A minibinder against an ImmA/IrrE family metallo-endopeptidase

A phenylalanine on a loop was the landmark of this site on the target, an ImmA/IrrE family metallo-endopeptidase. The site also included largely hydrophobic strands and several loop lysines.

Target sequence: MYNSLAAVCEDMQSNGISVVECELKSNPSLCMEKGRIVGYDRRKFENEAECCTALIHEDGHFESGAFYKPFSVYQVKQQAENKAWRSAFRKRIPWCELKGEILKGFSVWEIAEHFNVTAQCIWDAYLYYRDVCGVCMQEDT

Starting binder, 76 residues: DEEEEKEEKEKLKEAVKEIIGDAIQLLKAAKEREKGKEISKLLSELYDFIRELLRDNLDEDEIEELLDEYNFTASR

Computed backbone of the complex, before any changes:
């Protein structure tokens, strides 16, 4: 398992992020730039992979520096979310590791299990590398 | 008109509950576990930020009622 939930939490804490499991009313997780704090409600996730996906995303906000105000317009929020996800992909689902799993012939669900994230997260990471980064499956030869 | 204005205020109140209420819950939980003067300061700053953000749309009594919904109790 490439990104165990415990390992992700420990890494975030080692980078000065306070990671707090708590009850939330509306959101399964959130981050606050001020104070470097992340909160998540484990009850709002069906499994560890969903929770881990949420936490790597919150960490992506800190890695990219892309935050938004509560009432920012949709376009601003979407741009910040894109930057956070791209940072999360590069850090937690690096192309060299993802490419290796693909070349082994694993399904998206087997790859998701390997990285301890959702299958949707793996698919989105692949599309990011393919369409934005322009990566090539023959790069290792 | 008056019904349209009332609906807009309710939408703003719900947005605050959805966006800021969880931040308040997080900071309260962090304060309990992290034992930080820094957490108490952040909570106070969050309340000040909420008041500034909303003052042009809600009056002070409406803002205080919204903040009190989260059962915040300041220690003295």
């Amino acid at each position: 398992m490439y990104n165990s939930l415990a390992a992700v939490c420990e890494d975030m804490q080692s980078n000065g992020i306070s990671v707090v499991e708590c009850e939330l009313k509306s959101n399964p997780s959130l981050c606050m730039e001020k104070g470097r704090i992340v909160g998540y409600d484990r009850r709002k996730f069906e499994n560890e992979a969903e929770c881990c996906t949420a936490l790597i995303h919150e960490d992506g906000h800190f890695e990219s520096g892309a935050f938004y105000k509560p009432f920012s317009v949709y376009q601003v929020k979407q741009q910040a979310e894109n930057k956070a996800w791209r940072s999360a992909f590069r850090k937690r689902i690096p192309w060299c590791e993802l490419k290796g799993e693909i070349l082994k012939g694993f399904s998206v669900w087997e790859i998701a299990e390997h990285f301890n994230v959702t299958a949707q997260c793996i698919w989105d990471a692949y599309l990011y590398y393919r369409d934005v980064c322009g990566v090539c499956m023959q790069e290792d030869t | 008109d008056e019904e349209e204005e009332k609906e807009e205020k309710e939408k703003l109140k719900e947005a605050v509950k959805e966006i800021i209420g969880d931040a308040i819950q997080l900071l309260k939980a962090a304060k309990e576990r992290e034992k930080g003067k820094e957490i108490s300061k952040l909570l106070s700053e969050l309340y000040d930020f909420i008041r500034e953000l909303l003052r042009d749309n809600l009056d002070e009594d409406e803002i205080e009622e919204l903040l009190d919904e989260y059962n915040f109790t300041a220690s003295r």

All structures and binding outcomes here were computed by prediction, and none was measured. At the start, binder L12, A15 and L53 met that phenylalanine, target F71. Binder L26 lay across the target's strands, binder D22 hydrogen-bonded to the target's K25–N27 backbone, and binder E45 paired with target K34. Each candidate mutated the best binder so far, called the reference.

Candidate 1. Binding was evaluated for Y70→F/T73→N, which was predicted to help. Binder Y70, in helix 3, had grazed target K25, but neither F70 nor the strand residue N73 made a lasting contact. Their contacts did not explain the gain. Both mutations were kept.

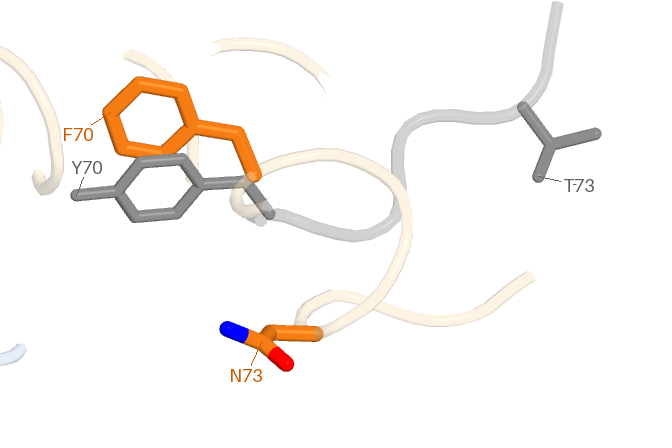
Y70→F/T73→N, with the old binder overlaid on the new pose, old side chains gray and new ones orange; target residues, blue in other close-ups, were too distant to draw. Dashes in these pictures mark polar contacts in a single prediction; only those that persist from model to model count as bonds in the text.

Candidate 2. In the E18→K/L26→M variant, predicted recognition of the target improved over the reference. In helix 1, K18 rested against target S26, replacing a backbone hydrogen bond. M26 kept target L30, I37, V38 and G39 but released V20 and M32. The binder shifted, bringing its L12 and L67 onto target F71. Flexible methionine may have fitted the strands better, though neither mutation was isolated. This became the reference.

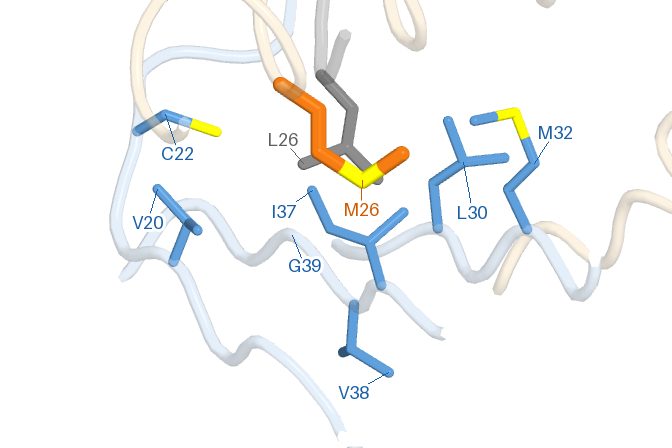
L26→M among target V20, C22, L30, M32 and I37–G39.

Candidate 3. Modeling suggested that, upon A23→T/L42→Y, the binder lost much of its affinity. T23, in helix 1, only brushed target L30 and M32. In helix 2, Y42 extended leucine's contact with target K34 to M32 and G35. The added bulk may have displaced the binder, whose L67 and D68 left target F71 and K69. Both mutations were dropped.

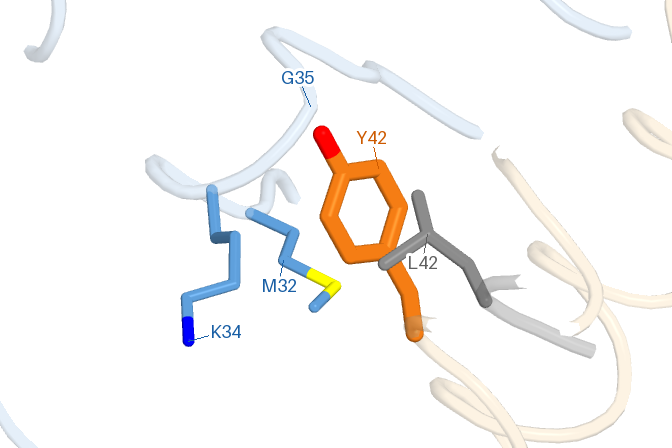
L42→Y beside target M32, K34 and G35.

Candidate 4. S75→Y may have made the binder less potent than the reference, according to the prediction. The tail serine had hydrogen-bonded to target S29 and E58, whereas tyrosine found no stable partner. This position apparently suited a small polar side chain, and serine stayed.

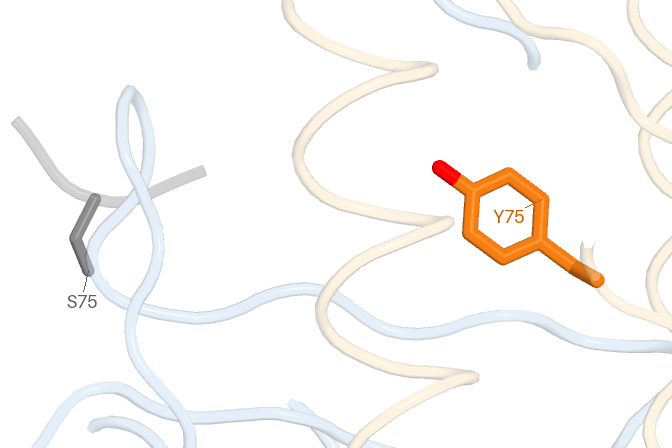
S75→Y, with the old binder overlaid on the new pose and no target residue in drawing range.

Candidate 5. My reading of the prediction was that V16→Q/R76→Q greatly weakened binding. Binder V16, in helix 1, had packed against target F71, while the terminal R76 merely skimmed target P28. The variant could not be placed reliably and was discarded. A polar amide beside the aromatic ring was a plausible but unproven cause.

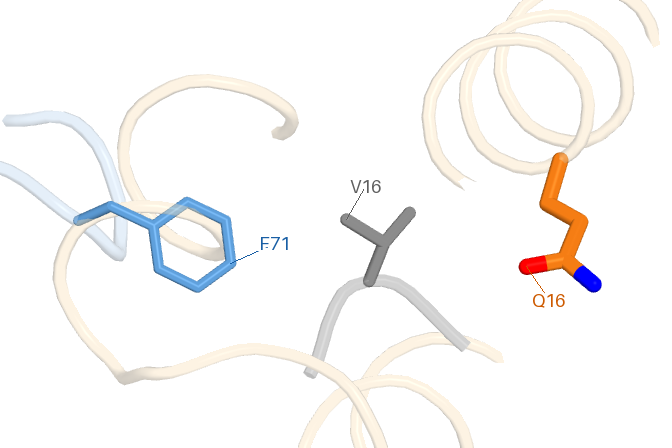
V16→Q near target F71, with the variant overlaid on the earlier pose.

Candidate 6. Binding was evaluated for E45→K/N73→E, which hurt it badly in the model. K45 turned helix 2's salt bridge with target K34 into a meeting of like charges. Binder N73, by now paired with the backbone of target C31, had also touched target H61 and Y68. In the shifted pose, E73 bridged to target K25 instead. Either disruption could have mattered, and the reference stood.

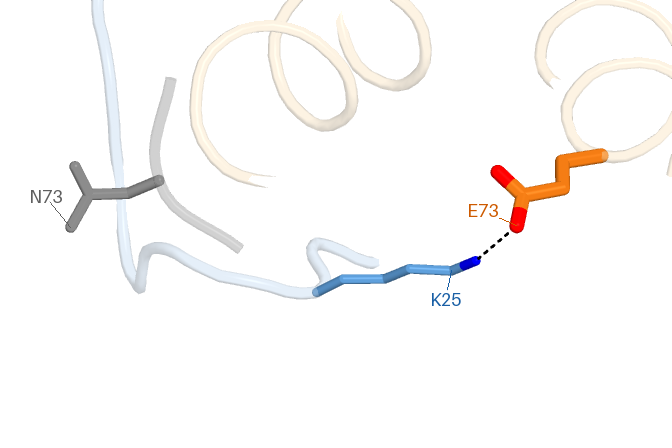
N73→E near target K25, with the old binder overlaid on the new pose.

Candidate 7. In the L67→V/N73→P variant, computed recognition was poorer than in the reference. The pose moved, the shorter V67 in helix 3 lost target F71, and P73 lost the pairing with target C31. Proline has no backbone NH to donate, which probably made it a poor strand partner. Neither mutation was kept.

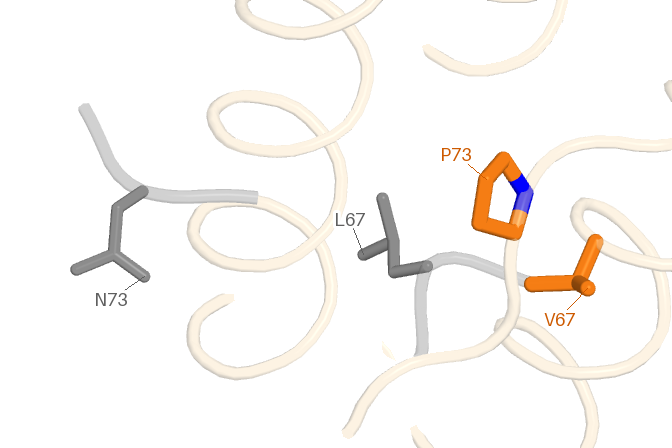
L67→V/N73→P, with the old binder overlaid on the new pose and no target residue near enough to draw.

Candidate 8. Modeling suggested that D68→A/E69→P cost the binder affinity. These helix 3 acids had formed salt bridges with target K69 and K34, respectively, which their replacements hardly reached. Lost charge pairing or proline's strain on the helix could have been responsible. Both acids stayed.

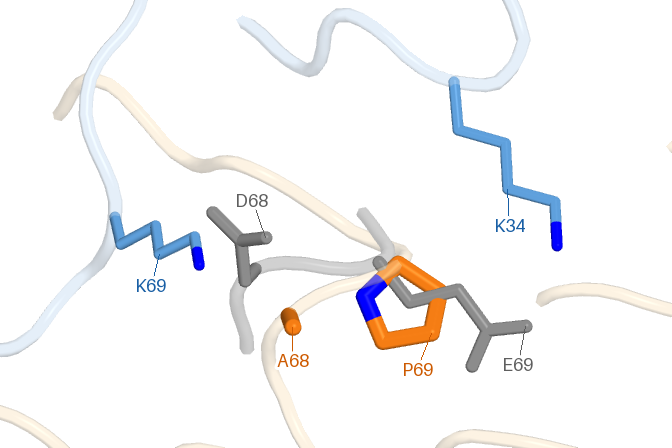
D68→A/E69→P with target K34 and K69.

Candidate 9. L42→R/N71→D was predicted to render the binder far less potent, and gave no trustworthy pose. Binder L42 had leaned on target K34, and the binder's loop residue N71 had hydrogen-bonded to target E33. Each replacement would have faced a like charge, suggesting repulsion. Both were rejected.

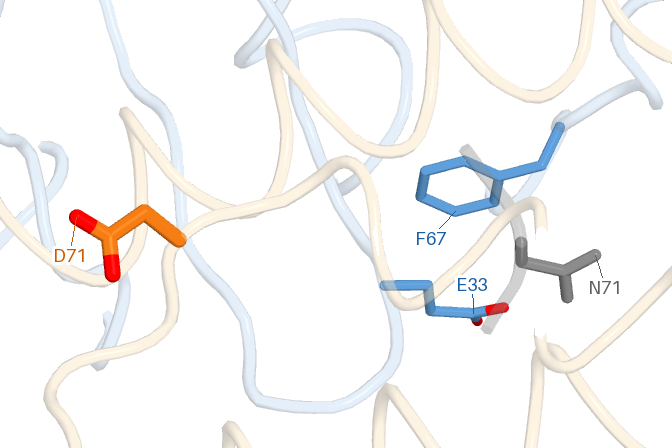
N71→D near target E33 and F67, with the variant overlaid on the earlier pose.

Candidate 10. My guess from the model was that L27→M/E45→D sharply weakened binding. Binder L27, in helix 1, had nestled against target M32 and I37, and binder E45 had paired with target K34. The variant's placement was uncertain, so I could only infer that shape or reach mattered even with hydrophobicity and charge preserved. The reference was unchanged.

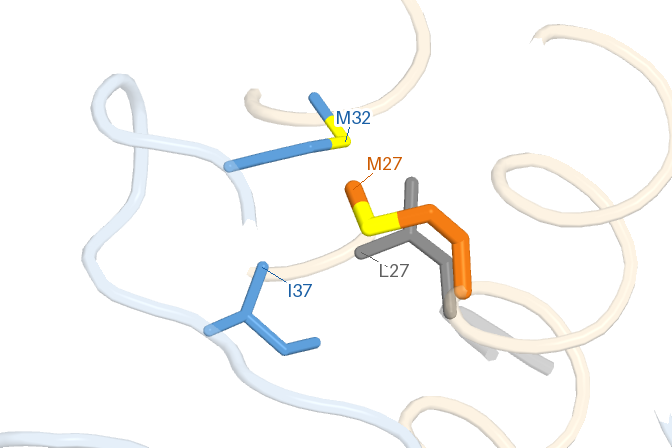
L27→M with target M32 and I37.

Candidate 11. Binding was evaluated for L42→N/E69→R, which was predicted to hurt. Both old residues had engaged target K34, and neither replacement held a contact. Binder E45 also lost its bridge to that lysine as the pose moved. The lysine seemed to favor nonpolar packing with acids nearby, and the candidate was set aside.

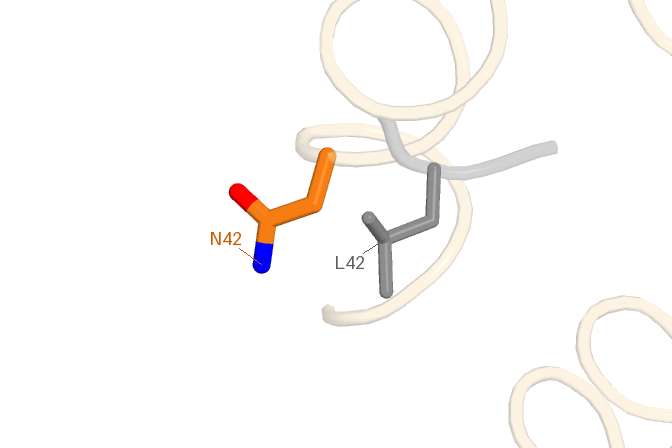
L42→N, with the old binder overlaid on the new pose and no target residue close enough to show.

Candidate 12. In the E34→Y/F72→V variant, modeled recognition was better than in the reference. Binder E34, in helix 1, had been unengaged, whereas Y34 lay against target S18 and hydrogen-bonded to target Q13 and the V19 backbone. V72, a good strand former, preserved packing with target L30 and M32. The tyrosine's new foothold was a plausible explanation, though it was not tested alone. Both were carried forward.

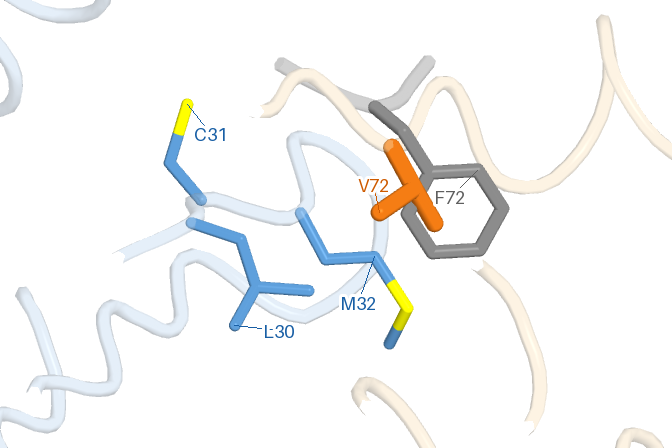
F72→V beside target L30, C31 and M32.

Candidate 13. Modeling suggested a large loss of affinity upon M26→L/A74→I. L26 spread onto target V20, C22 and M32, but the pose shifted and binder Y34 lost its hydrogen bonds. In the strand, I74 gave up alanine's contact with target N27. Broader packing at one position seemed not to offset losses elsewhere, and neither mutation was retained.

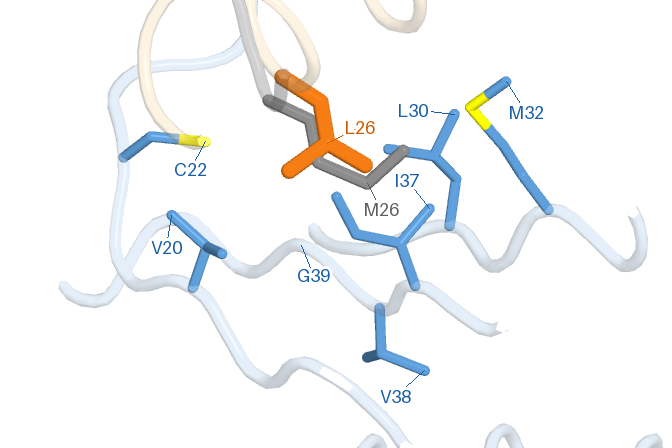
M26→L among target V20, C22, L30, M32 and I37–G39.

Candidate 14. L12→Y/D68→Y may have left the binder about as potent as the reference, judging by the model. Y12, in helix 1, still met target F71, and Y68 kept the packing against target K69 without the salt bridge. That bridge therefore looked dispensable in this pairing. The reference remained.

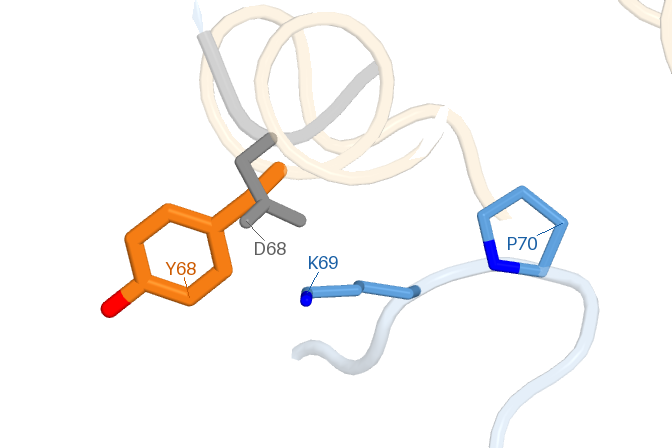
D68→Y beside target K69 and P70.

Candidate 15. My reading was that E64→K/N73→Q left predicted binding roughly unchanged. K64, in helix 3, lost glutamate's contact with target F71. Q73 reproduced asparagine's backbone pairing with target C31 and its contacts with target F67 and Y68, suggesting that either neutral amide fitted. Neither mutation was adopted.

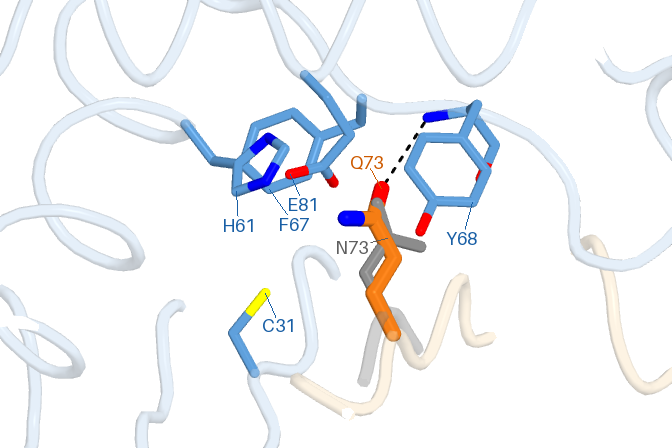
N73→Q with target C31, H61, F67, Y68 and E81.

Candidate 16. Binding was evaluated for I19→L, which helped in the prediction. In helix 1, isoleucine had only grazed target L30, whereas leucine settled against target P70 and F71. Moving the side chain's branch outward probably improved the fit to this nonpolar loop. The mutation was kept.

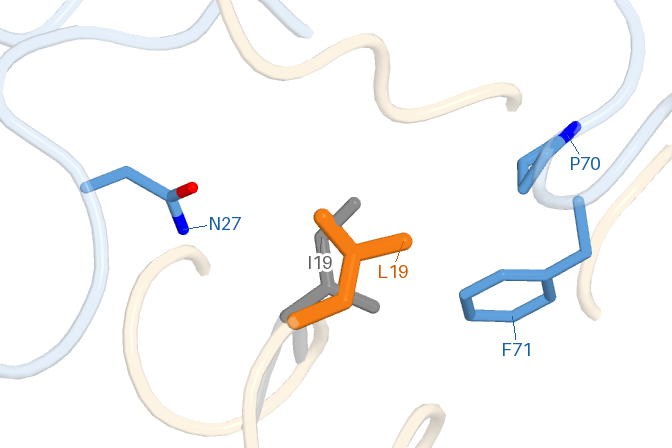
I19→L with target N27, P70 and F71.

Candidate 16 was the best overall, carrying E18→K/I19→L/L26→M/E34→Y/Y70→F/F72→V/T73→N. It was predicted to bind far better than the start, with a confidently modeled interface.

Final sequence: DEEEEKEEKEKLKEAVKKLIGDAIQMLKAAKERYKGKEISKLLSELYDFIRELLRDNLDEDEIEELLDEFNVNASR

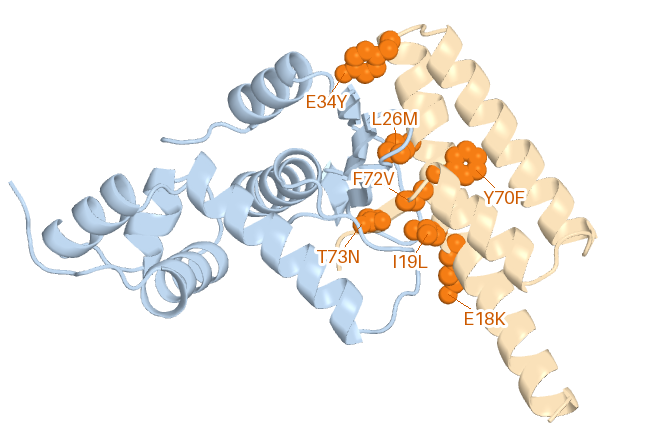
The whole final complex, with the target pale blue, the binder pale orange and side chains that differ from the start as orange spheres.

The predictions favored hydrophobic side chains around target F71, supplied by binder L12, A15, V16, L19 and L67. Only leucine at 19 had its benefit isolated. On the target's strands they favored binder M26, L27 and V72, flanked by hydrogen bonds from binder D22 and Y34. Target K34 was best served by leucine at binder position 42 and glutamates at 45 and 69. The binder's tail paired with the target backbone, and did best with neutral amides at 71 and 73 and small residues at 74 and 75.

The predictions disfavored tyrosine at binder position 75. With less certainty, because the mutations came in pairs, they also disfavored like charges facing target E33 or K34, a polar residue at binder position 16, a shorter acid at 45, and proline at 69 or 73.